The target is a Fic/DOC family protein from Legionella. Its binding site spans several helices and adjoining loops, forming a largely hydrophobic surface with several charged side chains.

Target sequence: MLEIFDENHCFSAEDLCNIHELWLGDVYPFAGKYRTVNMEKAGFPFAPAINIAKLMVAFEKEYLSNYTPCHYTDLDELAYALGVVHVEFIIIHPFREGNGRTARLLADLMVMQAKKPPLNYTAIDQTQNPEGFSHYILAIHAGFTGDYSLISSIFKLLIEQSI

Starting minibinder, 67 residues: SEIEKLIDALPKVLSVFRKRMKRYLKLFEESKESGKLTPEDEAYFIEFINSMFEIFEEAMKRMQENQ

This is the structural model for those sequences.
Amino acid sequence: MLEIFDENHCFSAEDLCNIHELWLGDVYPFAGKYRTVNMEKAGFPFAPAINIAKLMVAFEKEYLSNYTPCHYTDLDELAYALGVVHVEFIIIHPFREGNGRTARLLADLMVMQAKKPPLNYTAIDQTQNPEGFSHYILAIHAGFTGDYSLISSIFKLLIEQSI
Amino acid sequence: SEIEKLIDALPKVLSVFRKRMKRYLKLFEESKESGKLTPEDEAYFIEFINSMFEIFEEAMKRMQENQ
């Protein structure tokens, strides 16, 4: 996996499908494929399945192409880049399962492009830190409005804890 | 449409949210024109849009409370 994605790689929507298939192919028969069913979680409906392919093309053009290769040396700029990409991917929720794991793997690949270690997500894990997870959910909702400051602060904390 | 009118009423300072909602509406209209929408898909889209505006309103209330 890492040899496919060097430090200068610009990630694509296809890369996310390939990552999902490679990482989760032994767990899920649908690995690598966008969901075809509408889904909700805790009363929150995700993007309509019929729109996912076009939404992922737009995500690639507007976010992946602008924020990868991820070479930010300033911690605030790095956290912002991770945060924006993370929120915009989570909002689409393109797979039946494994969206959170795929999003975290993408963030780890980006942070390694910036010469930093992979992140430890314990601080926002629902089971280990329910309060931190609640803050993370609020940060996702704020990012939906275009306010990425909360998710940026979370990623800054995660980066600081991994150094 | 009524959804388009709601989106157009958004302040320009909220450009990311406005652009996102316009994209969803455009994609929905394209799907409808293709003849591939079921009544369930259409009902789901309306629920999705309403939920997005509810999230937006809650986030705006939090911003106002912090001022």
């Amino acid at each position: 996996m890492l040899e496919i994605f060097d430090e200068n790689h610009c990630f694509s929507a296809e890369d996310l499908c390939n990552i999902h298939e490679l990482w989760l192919g032994d767990v899920y028969p649908f690995a690598g494929k966008y969901r075809t069913v509408n889904m909700e979680k805790a009363g929150f409906p995700f993007a309509p399945a019929i729109n996912i392919a076009k939404l992922m093309v737009a995500f690639e053009k507007e976010y992946l192409s602008n924020y990868t290769p991820c070479h930010y040396t300033d911690l605030d700029e790095l956290a912002y880049a991770l945060g924006v990409v993370h929120v915009e991917f989570i909002i689409i929720h393109p797979f039946r399962e494994g969206n959170g794991r795929t999003a975290r793997l993408l963030a780890d690949l980006m942070v390694m492009q910036a010469k930093k270690p992979p992140l430890n997500y314990t601080a926002i894990d629902q089971t280990q830190n329910p309060e931190g997870f609640s803050h993370y959910i609020l940060a996702i909702h704020a990012g939906f409005t275009g306010d990425y400051s909360l998710i940026s602060s979370i990623f800054k904390l995660l980066i600081e804890q991994s150094i | 449409s009524e959804i388009e009118k709601l989106i157009d009423a958004l302040p320009k300072v909220l450009s990311v949210f406005r652009k996102r909602m316009k994209r969803y509406l455009k994609l929905f209209e394209e799907s409808k024109e293709s003849g591939k929408l079921t009544p369930e898909d259409e009902a789901y889209f309306i629920e999705f849009i309403n939920s997005m505006f509810e999230i937006f309103e809650e986030a705006m209330k939090r911003m106002q409370e912090n001022q």

All structures here are computed, so every effect on binding is a prediction rather than a measurement. Initially, binder helix 2 meets target L55, E62, E88 and F144, while helix 3 follows the target loop from N38 to P48 and reaches H141. Each design modifies the incumbent, the best design so far.

The change A9->Y, in helix 1, leaves the ranking about the same. Neither alanine nor tyrosine makes a steady contact with the target, so the ring appears to have nothing to engage. The starting design remains the incumbent.

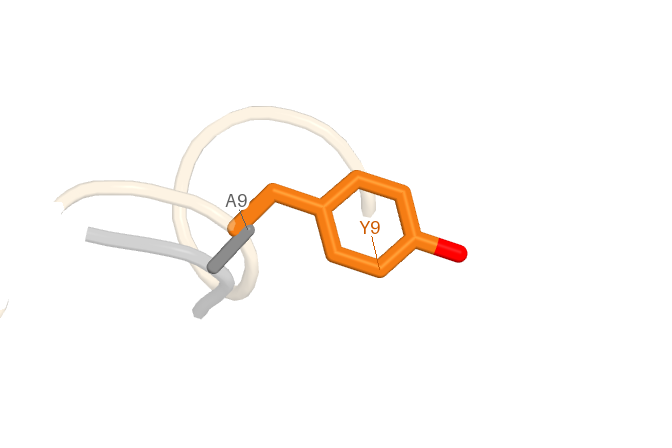
A9->Y is shown with the old side chain gray and the new one orange; target residues, blue in close-ups, are too distant to appear here. The close-ups each come from a single predicted structure, whose polar contacts are dashed; the text counts only contacts that most of the models share.

Combining Y44->A, F48->L and R62->K in helix 3 gives a poorer predicted binder. In the incumbent, Y44 hydrogen-bonds to the backbone of target M39 and F46, F48 covers target P45 through P48, and R62 touches target L138. The variant cannot be placed reliably. Losing two rings from the loop contact is a plausible cause, though no change is isolated.

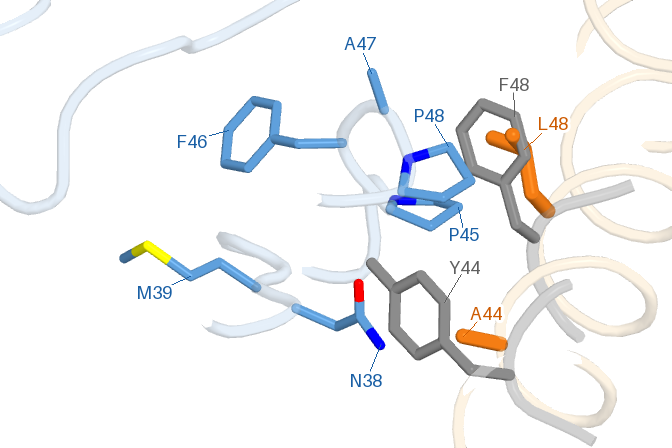
Y44->A and F48->L beside target N38, M39 and P45 through P48.

With R62->W alone, computed binding is essentially unchanged. Tryptophan keeps the contact with target L138 and adds target L150, while binder M63 reaches target D147. These extra contacts bring no evident benefit, and arginine stays.

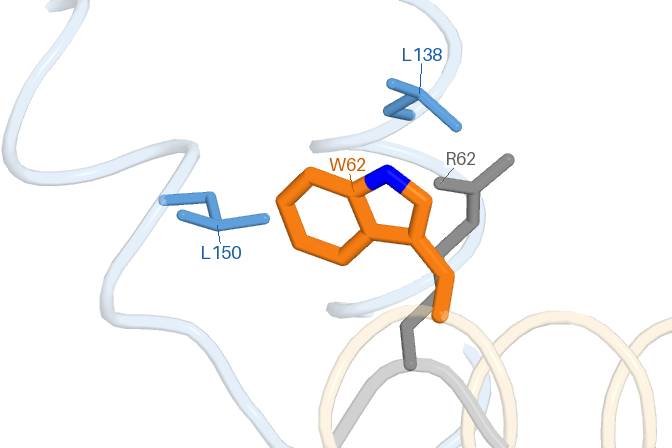
R62->W with target L138 and L150.

The helix 2 pair Y24->V and L27->E ranks lower. Both original residues rest against target L55, and L27 also meets target N51 and K54. The new pose is uncertain, but shrinking one side chain and charging the other probably spoils the hydrophobic cover over that leucine.

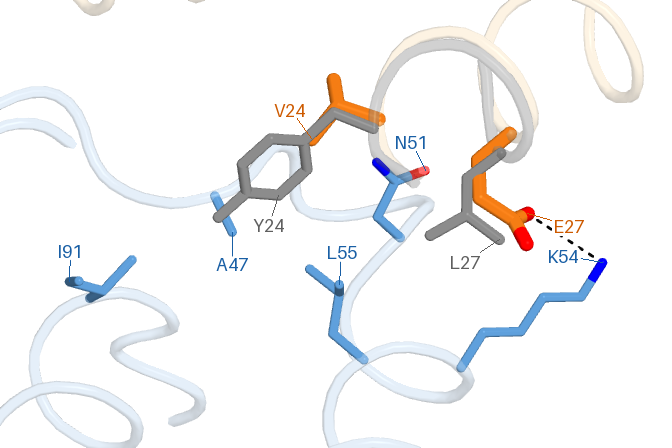
Y24->V and L27->E near target N51, K54 and L55.

A design with F45->L and I55->M, in helix 3, ranks about level with the incumbent. L45 meets target P48 and I50, where phenylalanine only grazed P48. M55 keeps target H141 but trades target F44 for F144. Contacts shift without net gain, and neither change is kept.

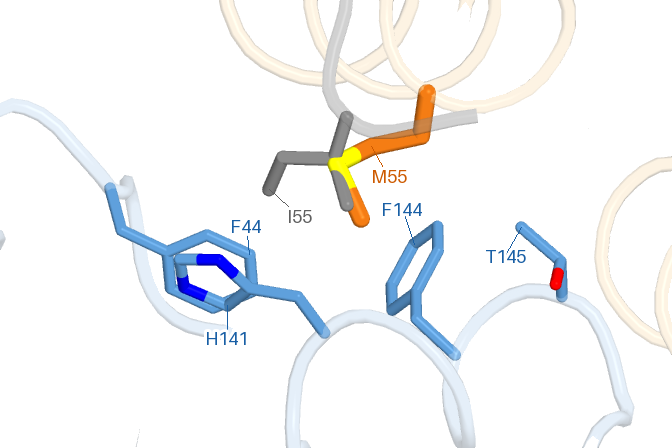
I55->M among target F44, H141, F144 and T145.

Computed binding goes up with F48->Y. Tyrosine covers the same target stretch, P45 through P48, as phenylalanine. It preserves the aromatic face and adds a hydroxyl, but no new hydrogen bond appears, so the contacts do not explain the gain. This design becomes the incumbent.

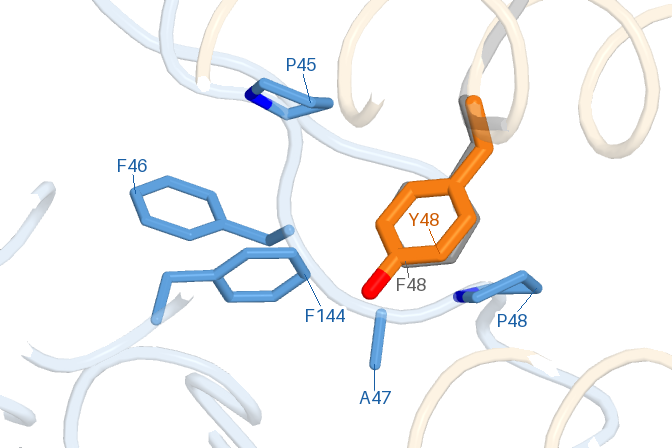
F48->Y against target P45 through P48 and F144.

V16->R, in helix 2, makes no appreciable difference to the ranking. Valine touches target G146; arginine also hydrogen-bonds to that residue's backbone and to target Y80, and lies against target Y148. The cost of ordering and desolvating a long charged side chain may offset these additions. Valine stays.

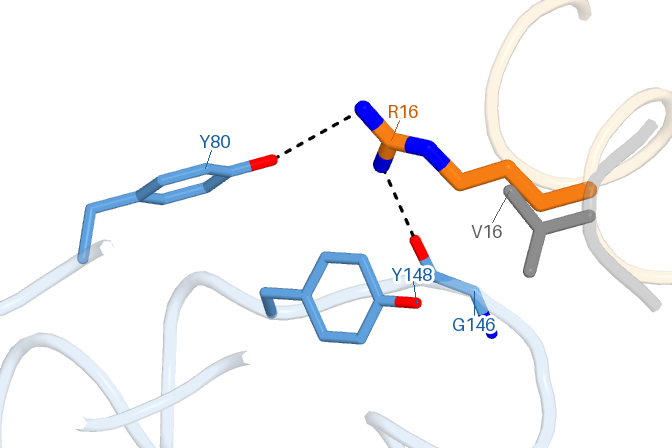
V16->R with target Y80, G146 and Y148.

The design carrying E47->Y, S51->T and A59->N, all in helix 3, is predicted to bind more tightly. E47 had no steady contact, whereas Y47 hydrogen-bonds to target E40 and leans on target P45. Removing a negative charge near that glutamate may also help. T51 keeps serine's contact with P45. N59 touches target A142 and hydrogen-bonds to target T145, which alanine scarcely reached. The credit cannot be divided, and all three changes enter the incumbent.

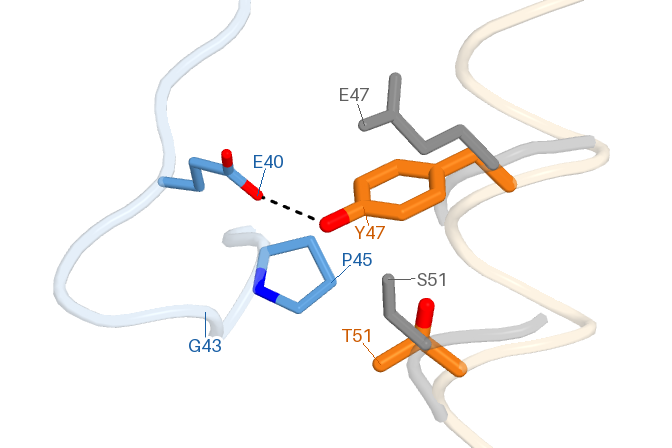
E47->Y and S51->T beside target E40, G43 and P45.

With R20->W and R23->W in helix 2, computed binding goes down sharply. R20 forms a salt bridge with target E88, touches target I91 and F144, and hydrogen-bonds to the F144 backbone. R23 pairs with target E62. The variant has no dependable pose; tryptophan cannot replace either charge, and its bulk may be hard to accommodate.

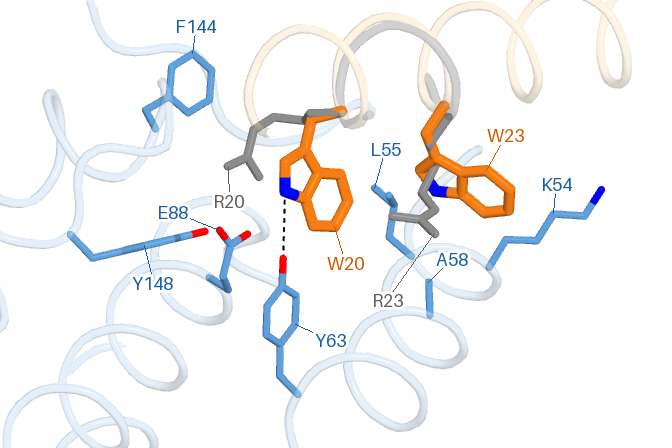
R20->W and R23->W near target L55, A58, E88 and F144.

Together, V13->S, R20->L and N59->T make a poorer predicted binder. Loop position 13 has no steady target contact either way. L20 still touches target F144 but loses the salt bridge and backbone hydrogen bond, while T59 meets target H141, A142 and T145 without asparagine's hydrogen bond. The missing polar interactions are a likely cause, though their shares are unknown.

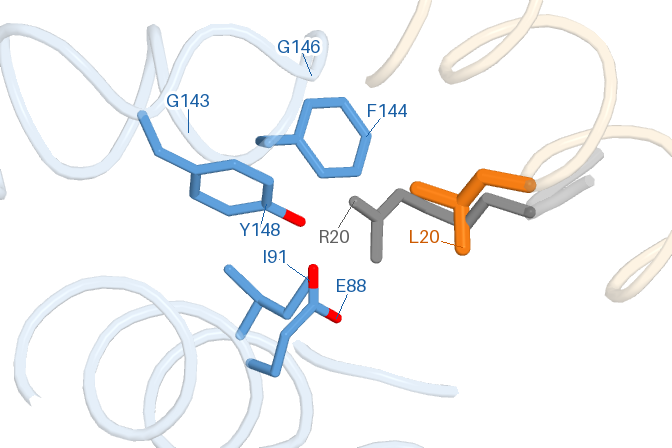
R20->L with target E88, I91 and F144.

The helix 3 changes F56->H and M60->Q yield a far better predicted binder. Local contacts do not explain this: H56 only grazes target T145, which phenylalanine rested against, and neither residue at position 60 has a steady target contact. Elsewhere, the backbones of binder Y24 and F28 gain hydrogen bonds to target N51, binder V16 reaches T145, and binder K19 loses its salt bridge to target E62. The binder may therefore be seated differently. Both changes join the incumbent.

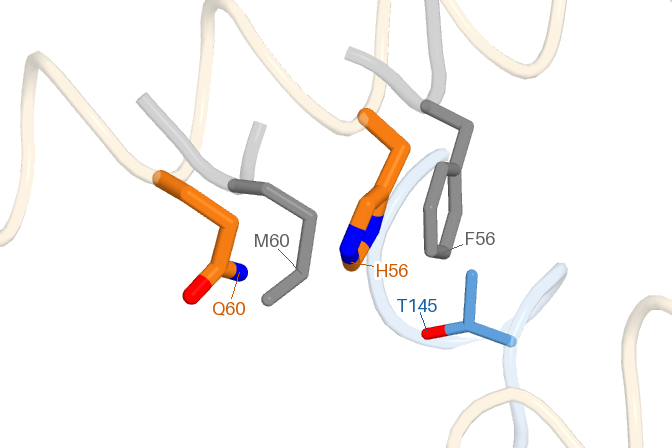
F56->H and M60->Q with target T145, the old binder superimposed on the new pose.

The R23->L design is predicted to bind more weakly. Leucine touches target L55 but gives up the salt bridge to target E62, and the backbone hydrogen bonds to target N51 disappear. A hydrophobic contact seems a poor substitute for the charge pair here.

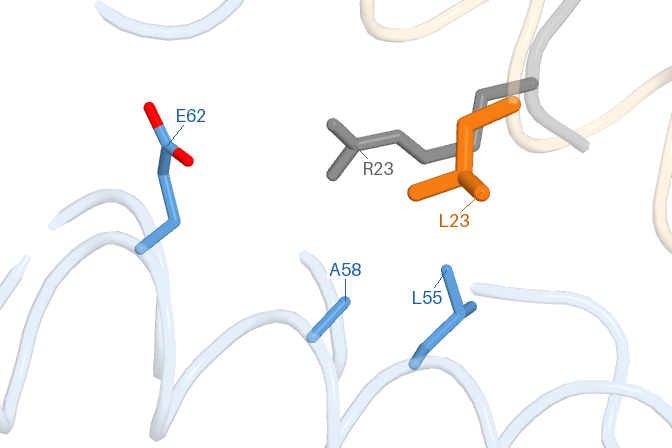
R23->L with target L55, A58 and E62.

F17->L, in helix 2, ranks far lower. Leucine still meets target F144 and adds target T145, so its partners alone do not explain the drop. The hydrogen bonds to target N51 are lost, however, suggesting that the larger, flat ring helps position the helix against F144.

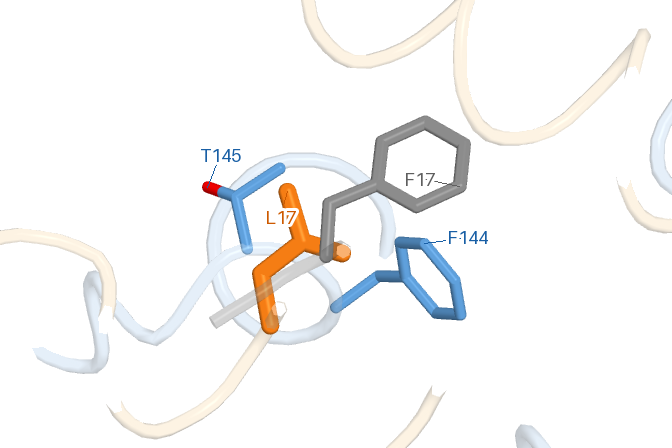
F17->L beside target F144 and T145.

When F17->L is combined with Y47->Q and R62->Y, the design is predicted to bind far worse. L17 again touches target F144 and T145. Q47 keeps the hydrogen bond to target E40 but loses target P45, and Y62 gains target L138. Since F17->L alone causes a large drop, it could account for this one.

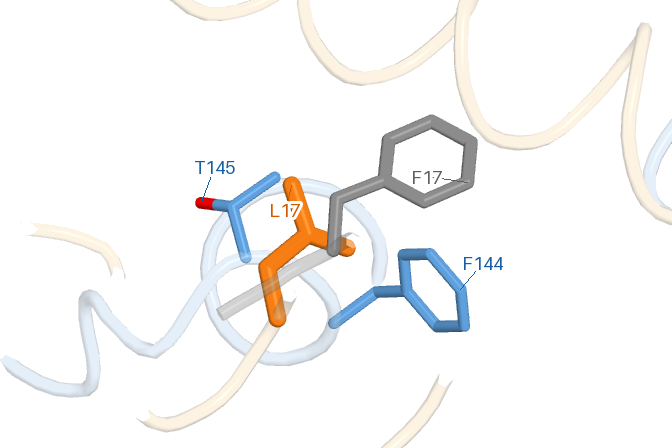
F17->L in the combined design, with target F144 and T145.

Computed binding goes down with Y47->R. Arginine forms a salt bridge with target E40 in place of tyrosine's hydrogen bond, but loses target P45, and the hydrogen bonds to target N51 vanish too. Complementary charge apparently offers less here than a ring that can both cover proline and donate a hydrogen bond.

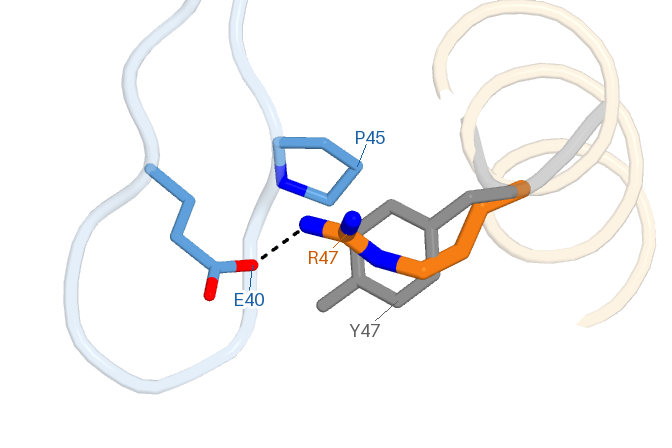
Y47->R with target E40 and P45.

The combination of V16->I, S31->A and H56->F ranks lower. I16 keeps target G146 but loses target T145, A31 in helix 2 retains little of serine's contact with target I50, and F56 returns to T145. The hydrogen bonds to target N51 are again absent. This fits a role for H56, but the accompanying changes prevent a firm assignment.

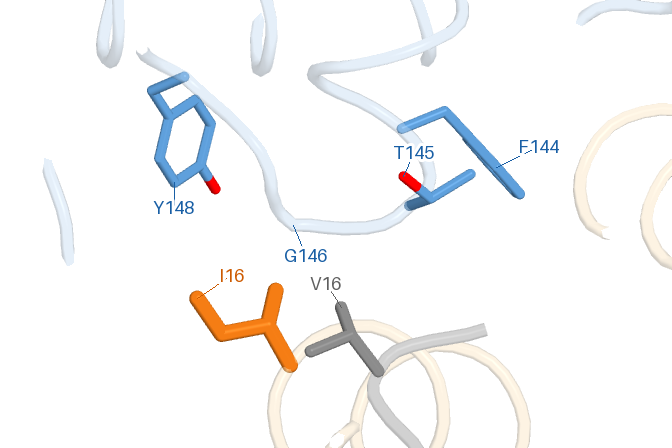
V16->I near target F144, T145, G146 and Y148.

Pairing R23->I with Y24->F produces a much poorer predicted binder. I23 loses the salt bridge to target E62 and finds no steady replacement. F24 retains tyrosine's contacts with target A47, P48 and L55, but not its backbone hydrogen bond to target N51. The R23->L result points to the lost charge as one cause; the missing hydroxyl may also matter.

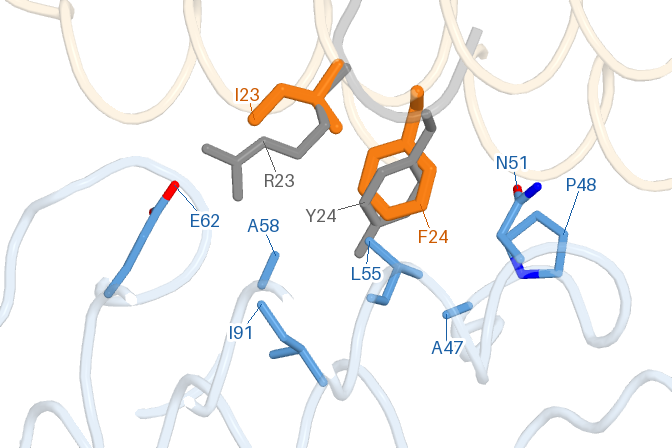
R23->I and Y24->F among target A47, P48, N51, L55 and E62.

The best design overall carries E47->Y, F48->Y, S51->T, F56->H, A59->N and M60->Q. It is predicted to bind far better than the start, and its interface is modelled with confidence.

Final sequence: SEIEKLIDALPKVLSVFRKRMKRYLKLFEESKESGKLTPEDEAYFIYYINTMFEIHEENQKRMQENQ

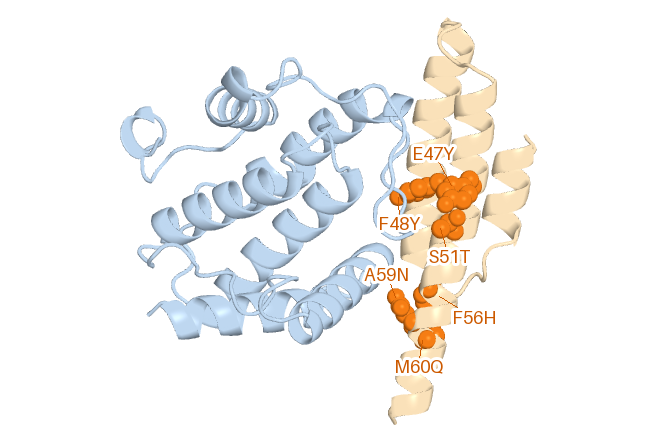
The final complex, with the target pale blue, the binder pale orange and side chains that differ from the start as orange spheres.

The predictions favor a binder whose helix 2 combines charge pairing with hydrophobic cover: arginines at 20 and 23 for target E88 and E62, phenylalanine at 17 against target F144, and Y24 and L27 over target L55. On helix 3, they favor tyrosines at 44, 47 and 48 along the target loop around P45, with nonpolar M52 and I55 against target F44. T51, H56, N59 and Q60 belong to the favored design, although each arrived with other changes.

The models argue against replacing the two arginines with hydrophobic residues, exchanging interface rings for smaller side chains, or trading Y47 for a positive charge. Loss of the backbone hydrogen bonds to target N51 repeatedly accompanies weaker predicted binding, while extra contacts from larger side chains at binder positions 16 and 62 bring no computed gain.